Scientist: The target is the ribosomal silencing factor RsfS from an unclassified Candidatus Omnitrophota bacterium. What site does our 73-residue minibinder cover?

The target sequence is MDSFEKVYLVARLAQDKKAEDIKLLDMRGVSNFCDFFVLLTVSSSRRAQAVSDSIKEELLKQQVRHKAEEGTPESGWLLLDLYDVVVHIFDAQAREFFNLDRLWADAPSLEFPLKKHVSKQGRKSSHRTPRQKTQ

The starting binder is GPSKEDVEKLAEQIEYYKKIFPSVDPEGIEKIKEAVRNGKSADEVKKLVRKVMSKYPLYMRILSKIVDFLLNN

Predicted starting complex, target first:
């Protein structure tokens, strides 16, 4: 499974579990940490667990294993390492407090959810990010 | 050097890790905070972060990024 396919699958699974404020950061030109970050916010520790379990179960069906999980659902910041994708499962307080969006402001973001209309604007990100439309 | 505001923001974020991992090493977390407040360099603070948080490589790498962001900017 390529890293683009994985990051969008993760984002869709999180959305299905009612995660909010889902943001996809393209880390490839910015850090050797991984290819993509997924940032998301959940309203409860039960929802944090449900998101993590959904991702791990679906990837395992496709013979993709997670590498590690750090933190706990109750801590307000759970990390799921999927090798080329790292998923940050925050509560609202931790999301605002750590503000990883600002920490990695030079990482381009990917459009999510995808629009219904596919755009020809699949160019590299710059300081000015054009809106992508998908169909 | 870093501003007083950036040092305090970094110290508050380091303190938050006790909330995330109360059993990891609360004395180690205090040592990192102390190093920040005593004006240690980003490199010195990151060395201590790597030692204290070696069991949590994702959090360790993120805190190291935060240290660079707040102490080297």
């Amino acid at each position: 499974m390529d890293s683009f396919e994985k990051v969008y699958l993760v984002a869709r699974l999180a959305q299905d579990k009612k995660a909010e404020d889902i943001k996809l950061l393209d880390m490839r030109g910015v850090s050797n940490f991984c290819d993509f970050f997924v940032l998301l916010t959940v309203s409860s520790s039960r929802r944090a667990q449900a998101v993590s379990d959904s991702i791990k179960e679906e990837l395992l069906k496709q013979q993709v294993r997670h590498k590690a999980e750090e933190g706990t659902p109750e801590s307000g910041w759970l990390l799921l390492d999927l090798y080329d994708v790292v998923v940050h499962i925050f509560d609202a307080q931790a999301r605002e407090f750590f503000n990883l969006d600002r920490l990695w402001a030079d990482a381009p973001s990917l459009e999510f959810p995808l629009k219904k209309h596919v755009s020809k604007q699949g160019r590299k990100s710059s300081h000015r990010t054009p809106r992508q439309k998908t169909q | 050097g870093p501003s007083k505001e950036d040092v305090e923001k970094l110290a508050e974020q380091i303190e938050y890790y006790k909330k995330i991992f109360p059993s990891v090493d609360p004395e180690g977390i205090e040592k990192i905070k102390e190093a920040v407040r005593n004006g240690k360099s980003a490199d010195e603070v990151k060395k201590l972060v790597r030692k204290v948080m070696s069991k949590y490589p994702l959090y360790m790498r993120i805190l190291s990024k935060i240290v660079d962001f707040l102490l080297n900017n």

Colleague: A largely hydrophobic one. Binder helix 1 lies against the target's Phe97 and Phe98, while helix 4 covers its Phe33, Trp77, Leu79, Leu103 and Trp104 and hydrogen-bonds to its Glu70. All structures and changes in binding here are computed, not measured.

Scientist: Does the first candidate, E12Q/I62M, bind less or more avidly than the start?

Colleague: Less avidly, by prediction. Binder Gln12 settles against target Phe97. Binder Met62 reaches the target's Phe37 and His88 but gives up Leu79 and Trp104, which isoleucine touches. A branched side chain may fit better there, though either mutation could be responsible.

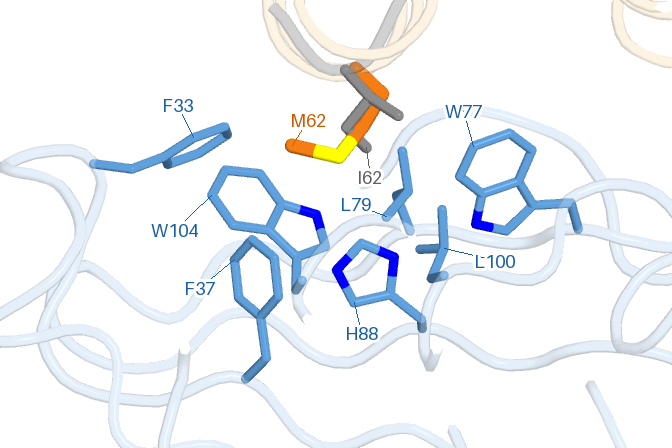
I62M, with the old side chain gray, the new one orange, and target residues including Phe37, His88 and Trp104 blue. These views use one predicted model apiece and draw its polar contacts as dashes; the text counts only contacts that most of the models share.

Scientist: Is Y59M neutral as far as binding goes?

Colleague: No, it's predicted to be beneficial, and it becomes the current lead. Methionine loses tyrosine's hydrogen bond to the target's Trp77 backbone, but still lies against Trp77 and Leu79 and keeps the backbone bond to Glu70. Binder Tyr17, Ile20 and Phe21 gain contacts, so the slimmer side chain may let them settle closer.

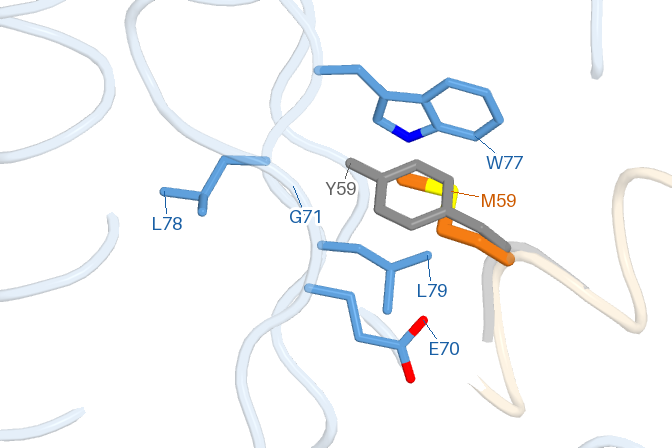
Y59M beside target Glu70, Trp77 and Leu79.

Scientist: What's the binding outcome of Q13L/M59D?

Colleague: A large predicted reduction, with no reliable placement of the binder. In the lead, Gln13 bonds to the backbone of target Phe97, and Met59 covers target Trp77 and Leu79. Burying a charged aspartate there is probably costly, but its effect isn't isolated.

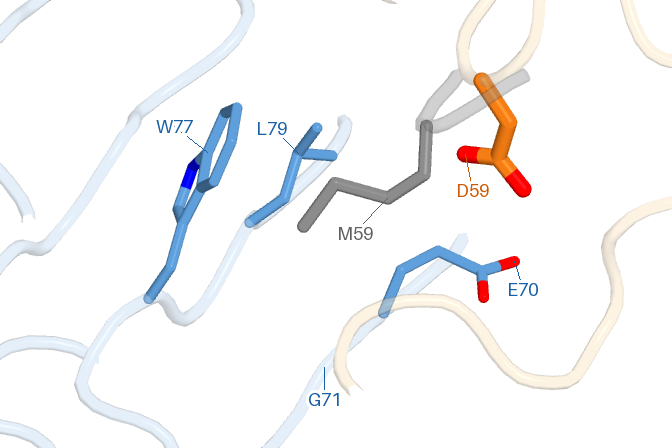
M59D with target Glu70, Trp77 and Leu79.

Scientist: Does Q13Y/I62F bind less or more avidly than the current lead?

Colleague: Far less avidly, the model says. Binder Tyr13 bonds to the backbone of target Phe98 instead of Phe97, and binder Phe62 reaches further, to target Phe37, Leu79, His88 and Trp104. Yet binder Tyr16, Ile20 and Leu58 lose contacts, suggesting that the added bulk disturbs the fit elsewhere.

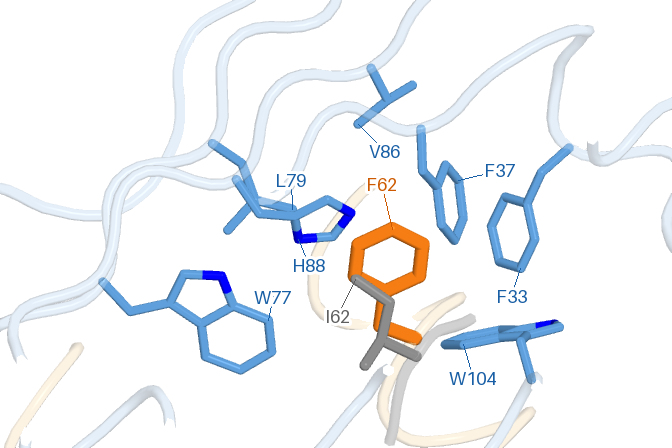
I62F among target Phe33, Phe37, Trp77 and Trp104.

Scientist: Is L58F a neutral change?

Colleague: No, it's expected to be detrimental. The ring finds target Phe37 but loses leucine's packing against Glu70 and Asp81, while binder Ile62 slips off target Phe33. This part of helix 4 may have too little room for a ring.

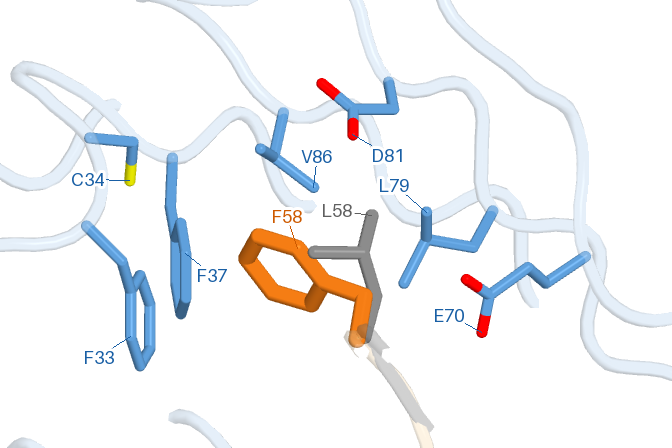
L58F near target Phe33, Phe37, Leu79 and Asp81.

Scientist: And what's the outcome of L58A?

Colleague: A predicted improvement, so the current lead now carries L58A/Y59M. Alanine keeps the target's Phe33 and Leu79 and the backbone bond to Glu70, while shedding packing against Glu70, Asp81 and Val86. Taken with the phenylalanine result, that suggests a small residue sits more comfortably beside those acidic groups.

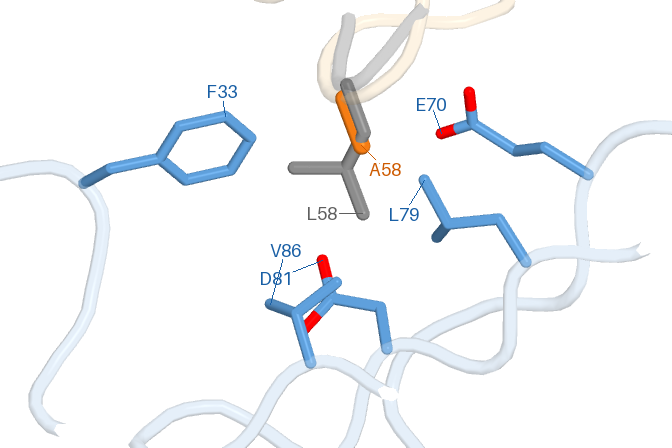
L58A near target Phe33, Glu70, Leu79 and Asp81.

Scientist: Would R61H bind less or more avidly than this lead?

Colleague: Less avidly, as computed. Binder Arg61 hydrogen-bonds to Asn32 in a target loop, whereas histidine bonds to neighboring Ser31. Both touch target Phe33, but binder Ile62 loses its contact with that ring. Arginine's longer reach may suit the loop better.

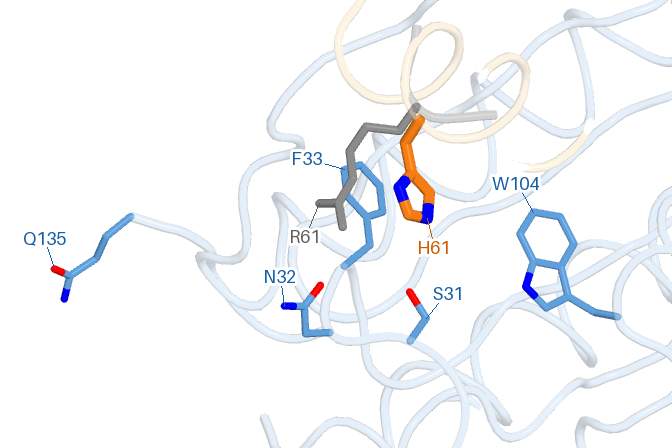
R61H beside target Ser31, Asn32 and Phe33.

Scientist: Is Y17W neutral for binding?

Colleague: Yes, neutral in the prediction, so the lead keeps tyrosine. Either ring on helix 1 rests against target Phe98. Elsewhere, gains and losses seem to cancel: binder Leu63 picks up target Trp77, for instance, while binder Ile66 leaves target Leu103.

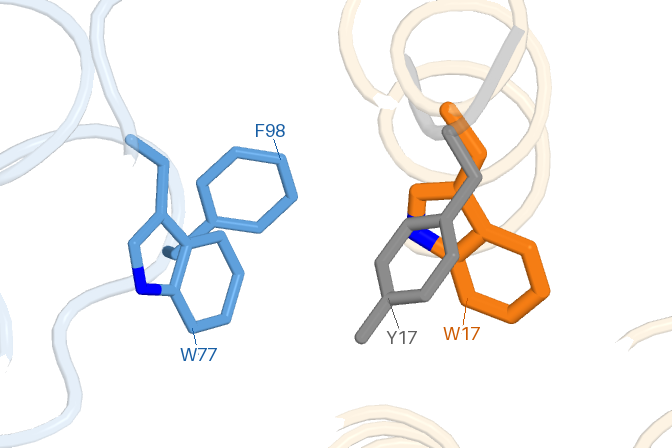
Y17W with target Trp77 and Phe98.

Scientist: What does P57A do to binding?

Colleague: It brings a predicted reduction. Binder Pro57 only grazes target Glu70, and alanine adds a backbone hydrogen bond to it, so the contacts don't explain the result. Perhaps proline's rigidity helps set the start of helix 4.

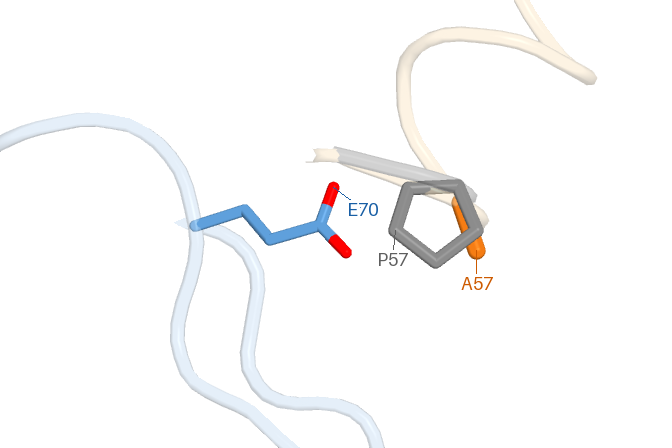
P57A next to target Glu70.

Scientist: Can you tell me whether Q13N/Y56Q binds less or more avidly than the current lead?

Colleague: Less avidly, according to the model. The binder's shorter Asn13 loses the bond to target Phe97 and the contact with Phe98. In the binder's loop, Gln56 hardly reaches target Glu70, where tyrosine lies snugly. Either loss could matter.

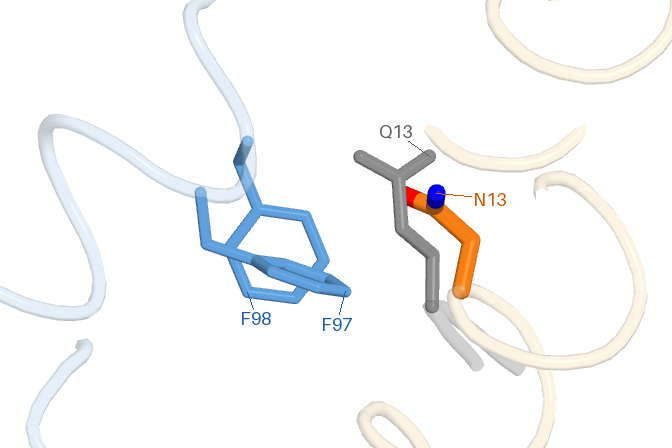
Q13N beside target Phe97 and Phe98.

Scientist: Is Y17G a neutral mutation?

Colleague: No, it's predicted to be detrimental. Without a side chain, binder position 17 loses target Phe98 and finds no lasting replacement. Glycine also tends to destabilize helices, which may add to the cost.

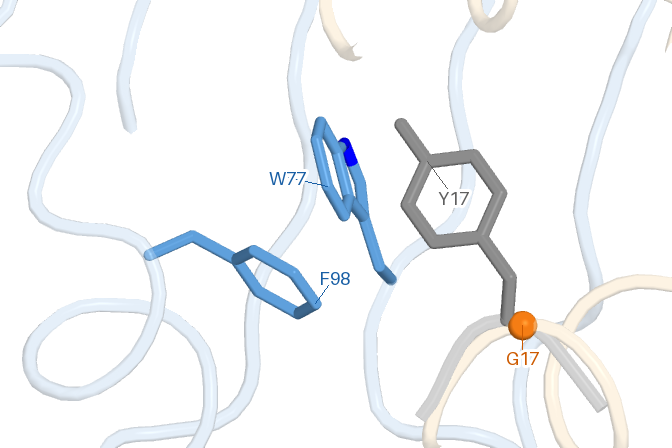
Y17G with target Trp77 and Phe98.

Scientist: What's the binding outcome of E12F/K65E?

Colleague: A large computed reduction. Binder position 12 touches target Phe97 either way. Binder Lys65 stretches across target Leu103 and Trp104, but glutamate keeps only Trp104. Its shorter chain and reversed charge may suit that patch poorly, although Phe12 could share the blame.

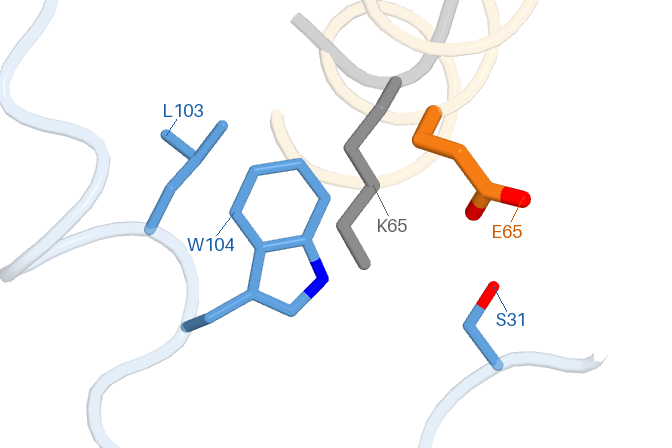
K65E near target Leu103 and Trp104.

Scientist: Does the Y17F/F21L candidate bind less or more avidly?

Colleague: More avidly, by prediction, and both mutations join the current lead. Binder Phe17 holds target Phe98 without tyrosine's hydroxyl. In the binder's loop, Leu21 largely withdraws from target Glu70 and Gly71, while binder Pro22 gains target Thr72. The loop may sit more easily, but neither mutation can take the credit alone.

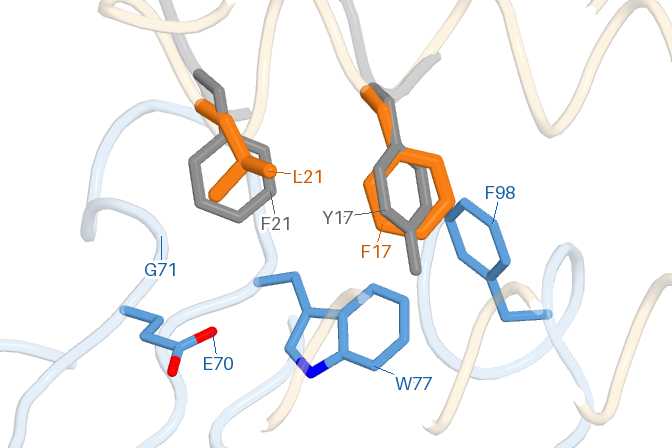
Y17F/F21L with target Glu70, Gly71, Trp77 and Phe98.

Scientist: Is E12K/Q13S neutral as far as binding goes?

Colleague: Yes, it's modelled as neutral, and isn't carried forward. Binder Ser13 loses glutamine's bond to the target Phe97 backbone and most of its packing. However, binder Lys9 now bonds to that backbone and Lys12 leans on the same residue, which may compensate.

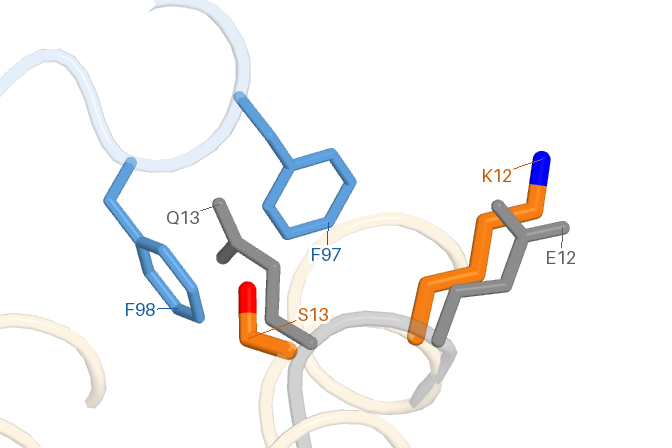
E12K/Q13S beside target Phe97 and Phe98.

Scientist: What's the outcome for P57M/M59N?

Colleague: A large drop in predicted binding, with no trustworthy pose to read contacts from. The binder loses Pro57, and a polar amide replaces the methionine covering target Trp77 and Leu79. That echoes the aspartate candidate and suggests position 59 needs hydrophobicity, though both candidates carry a second mutation.

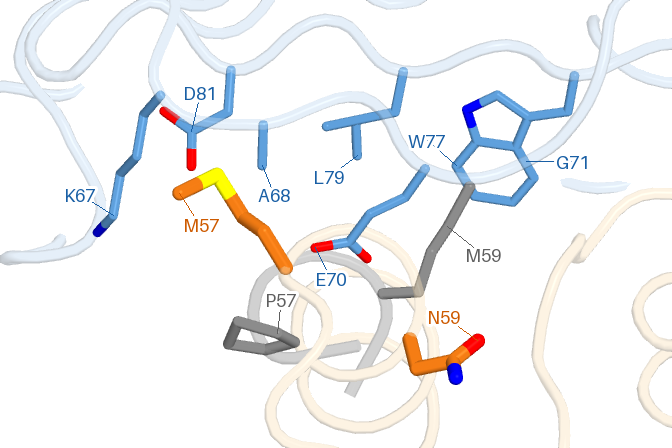
P57M/M59N laid onto the earlier design's pose, near target Glu70, Trp77 and Leu79.

Scientist: Does Q13V bind less or more avidly than the current lead?

Colleague: About equally avidly, as predicted, so glutamine stays. Valine still touches target Phe97 but loses the backbone bond and Phe98. That hydrogen bond therefore looks dispensable, and its loss alone is unlikely to explain Q13N/Y56Q.

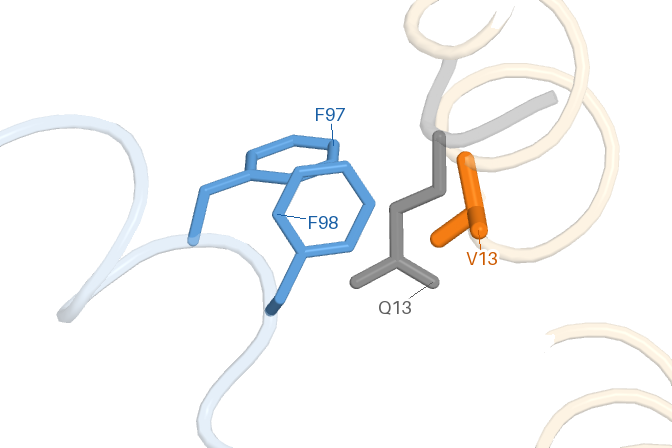
Q13V beside target Phe97 and Phe98.

Scientist: Is L21Y/R61V a neutral change?

Colleague: No, it's computed to be detrimental. Binder Tyr21 gains a hydrogen bond to target Glu70, but binder Val61 cannot make arginine's bond to target Asn32. Binder Pro22 leaves target Thr72, and binder Ile62 leaves target Phe33, as it does with R61H. Either mutation may contribute.

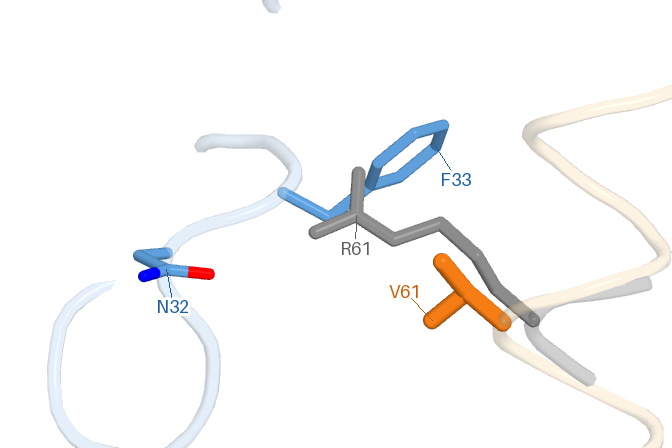
R61V beside target Asn32 and Phe33.

Scientist: Which design comes out best overall?

Colleague: The one carrying Y17F/F21L/L58A/Y59M. It's predicted to bind far better than the start, with a confidently modelled interface.

Its sequence is GPSKEDVEKLAEQIEYFKKILPSVDPEGIEKIKEAVRNGKSADEVKKLVRKVMSKYPAMMRILSKIVDFLLNN

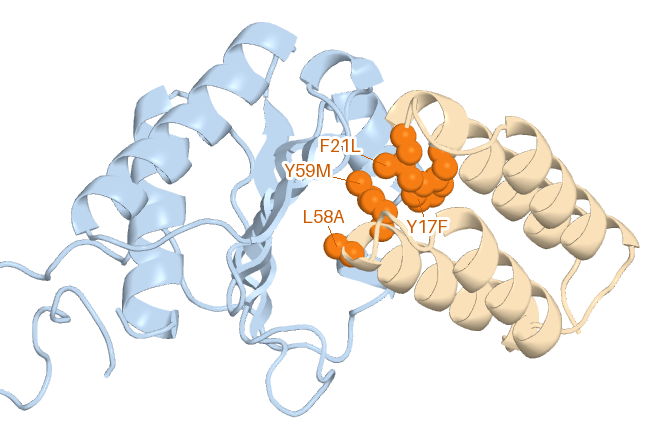
The final complex, with the target pale blue, the binder pale orange and side chains that differ from the start as orange spheres.

Scientist: So what does this target want from a binder?

Colleague: The predictions favor hydrophobic side chains of modest size on helix 4. Small Ala58 and flexible Met59 cover target Leu79 while their backbone bonds to target Glu70, and Ile62 fits among target Phe33, Trp77 and Trp104. Around that core, they favor keeping Pro57, Arg61 for target Asn32, and probably Lys65 across target Leu103 and Trp104.

On helix 1, they favor an aromatic residue at 17 against target Phe98, with phenylalanine doing best when paired with Leu21 in the following loop. Binder position 13 tolerates valine as well as glutamine.

They argue against a bulky ring at binder position 58 and glycine at 17. Less certainly, since the evidence comes from paired mutations, they disfavor aspartate or asparagine at 59, methionine or phenylalanine at 62, and glutamate at 65. Extra contacts at one residue don't ensure better predicted binding, so judge each side chain by how the rest of the interface settles around it.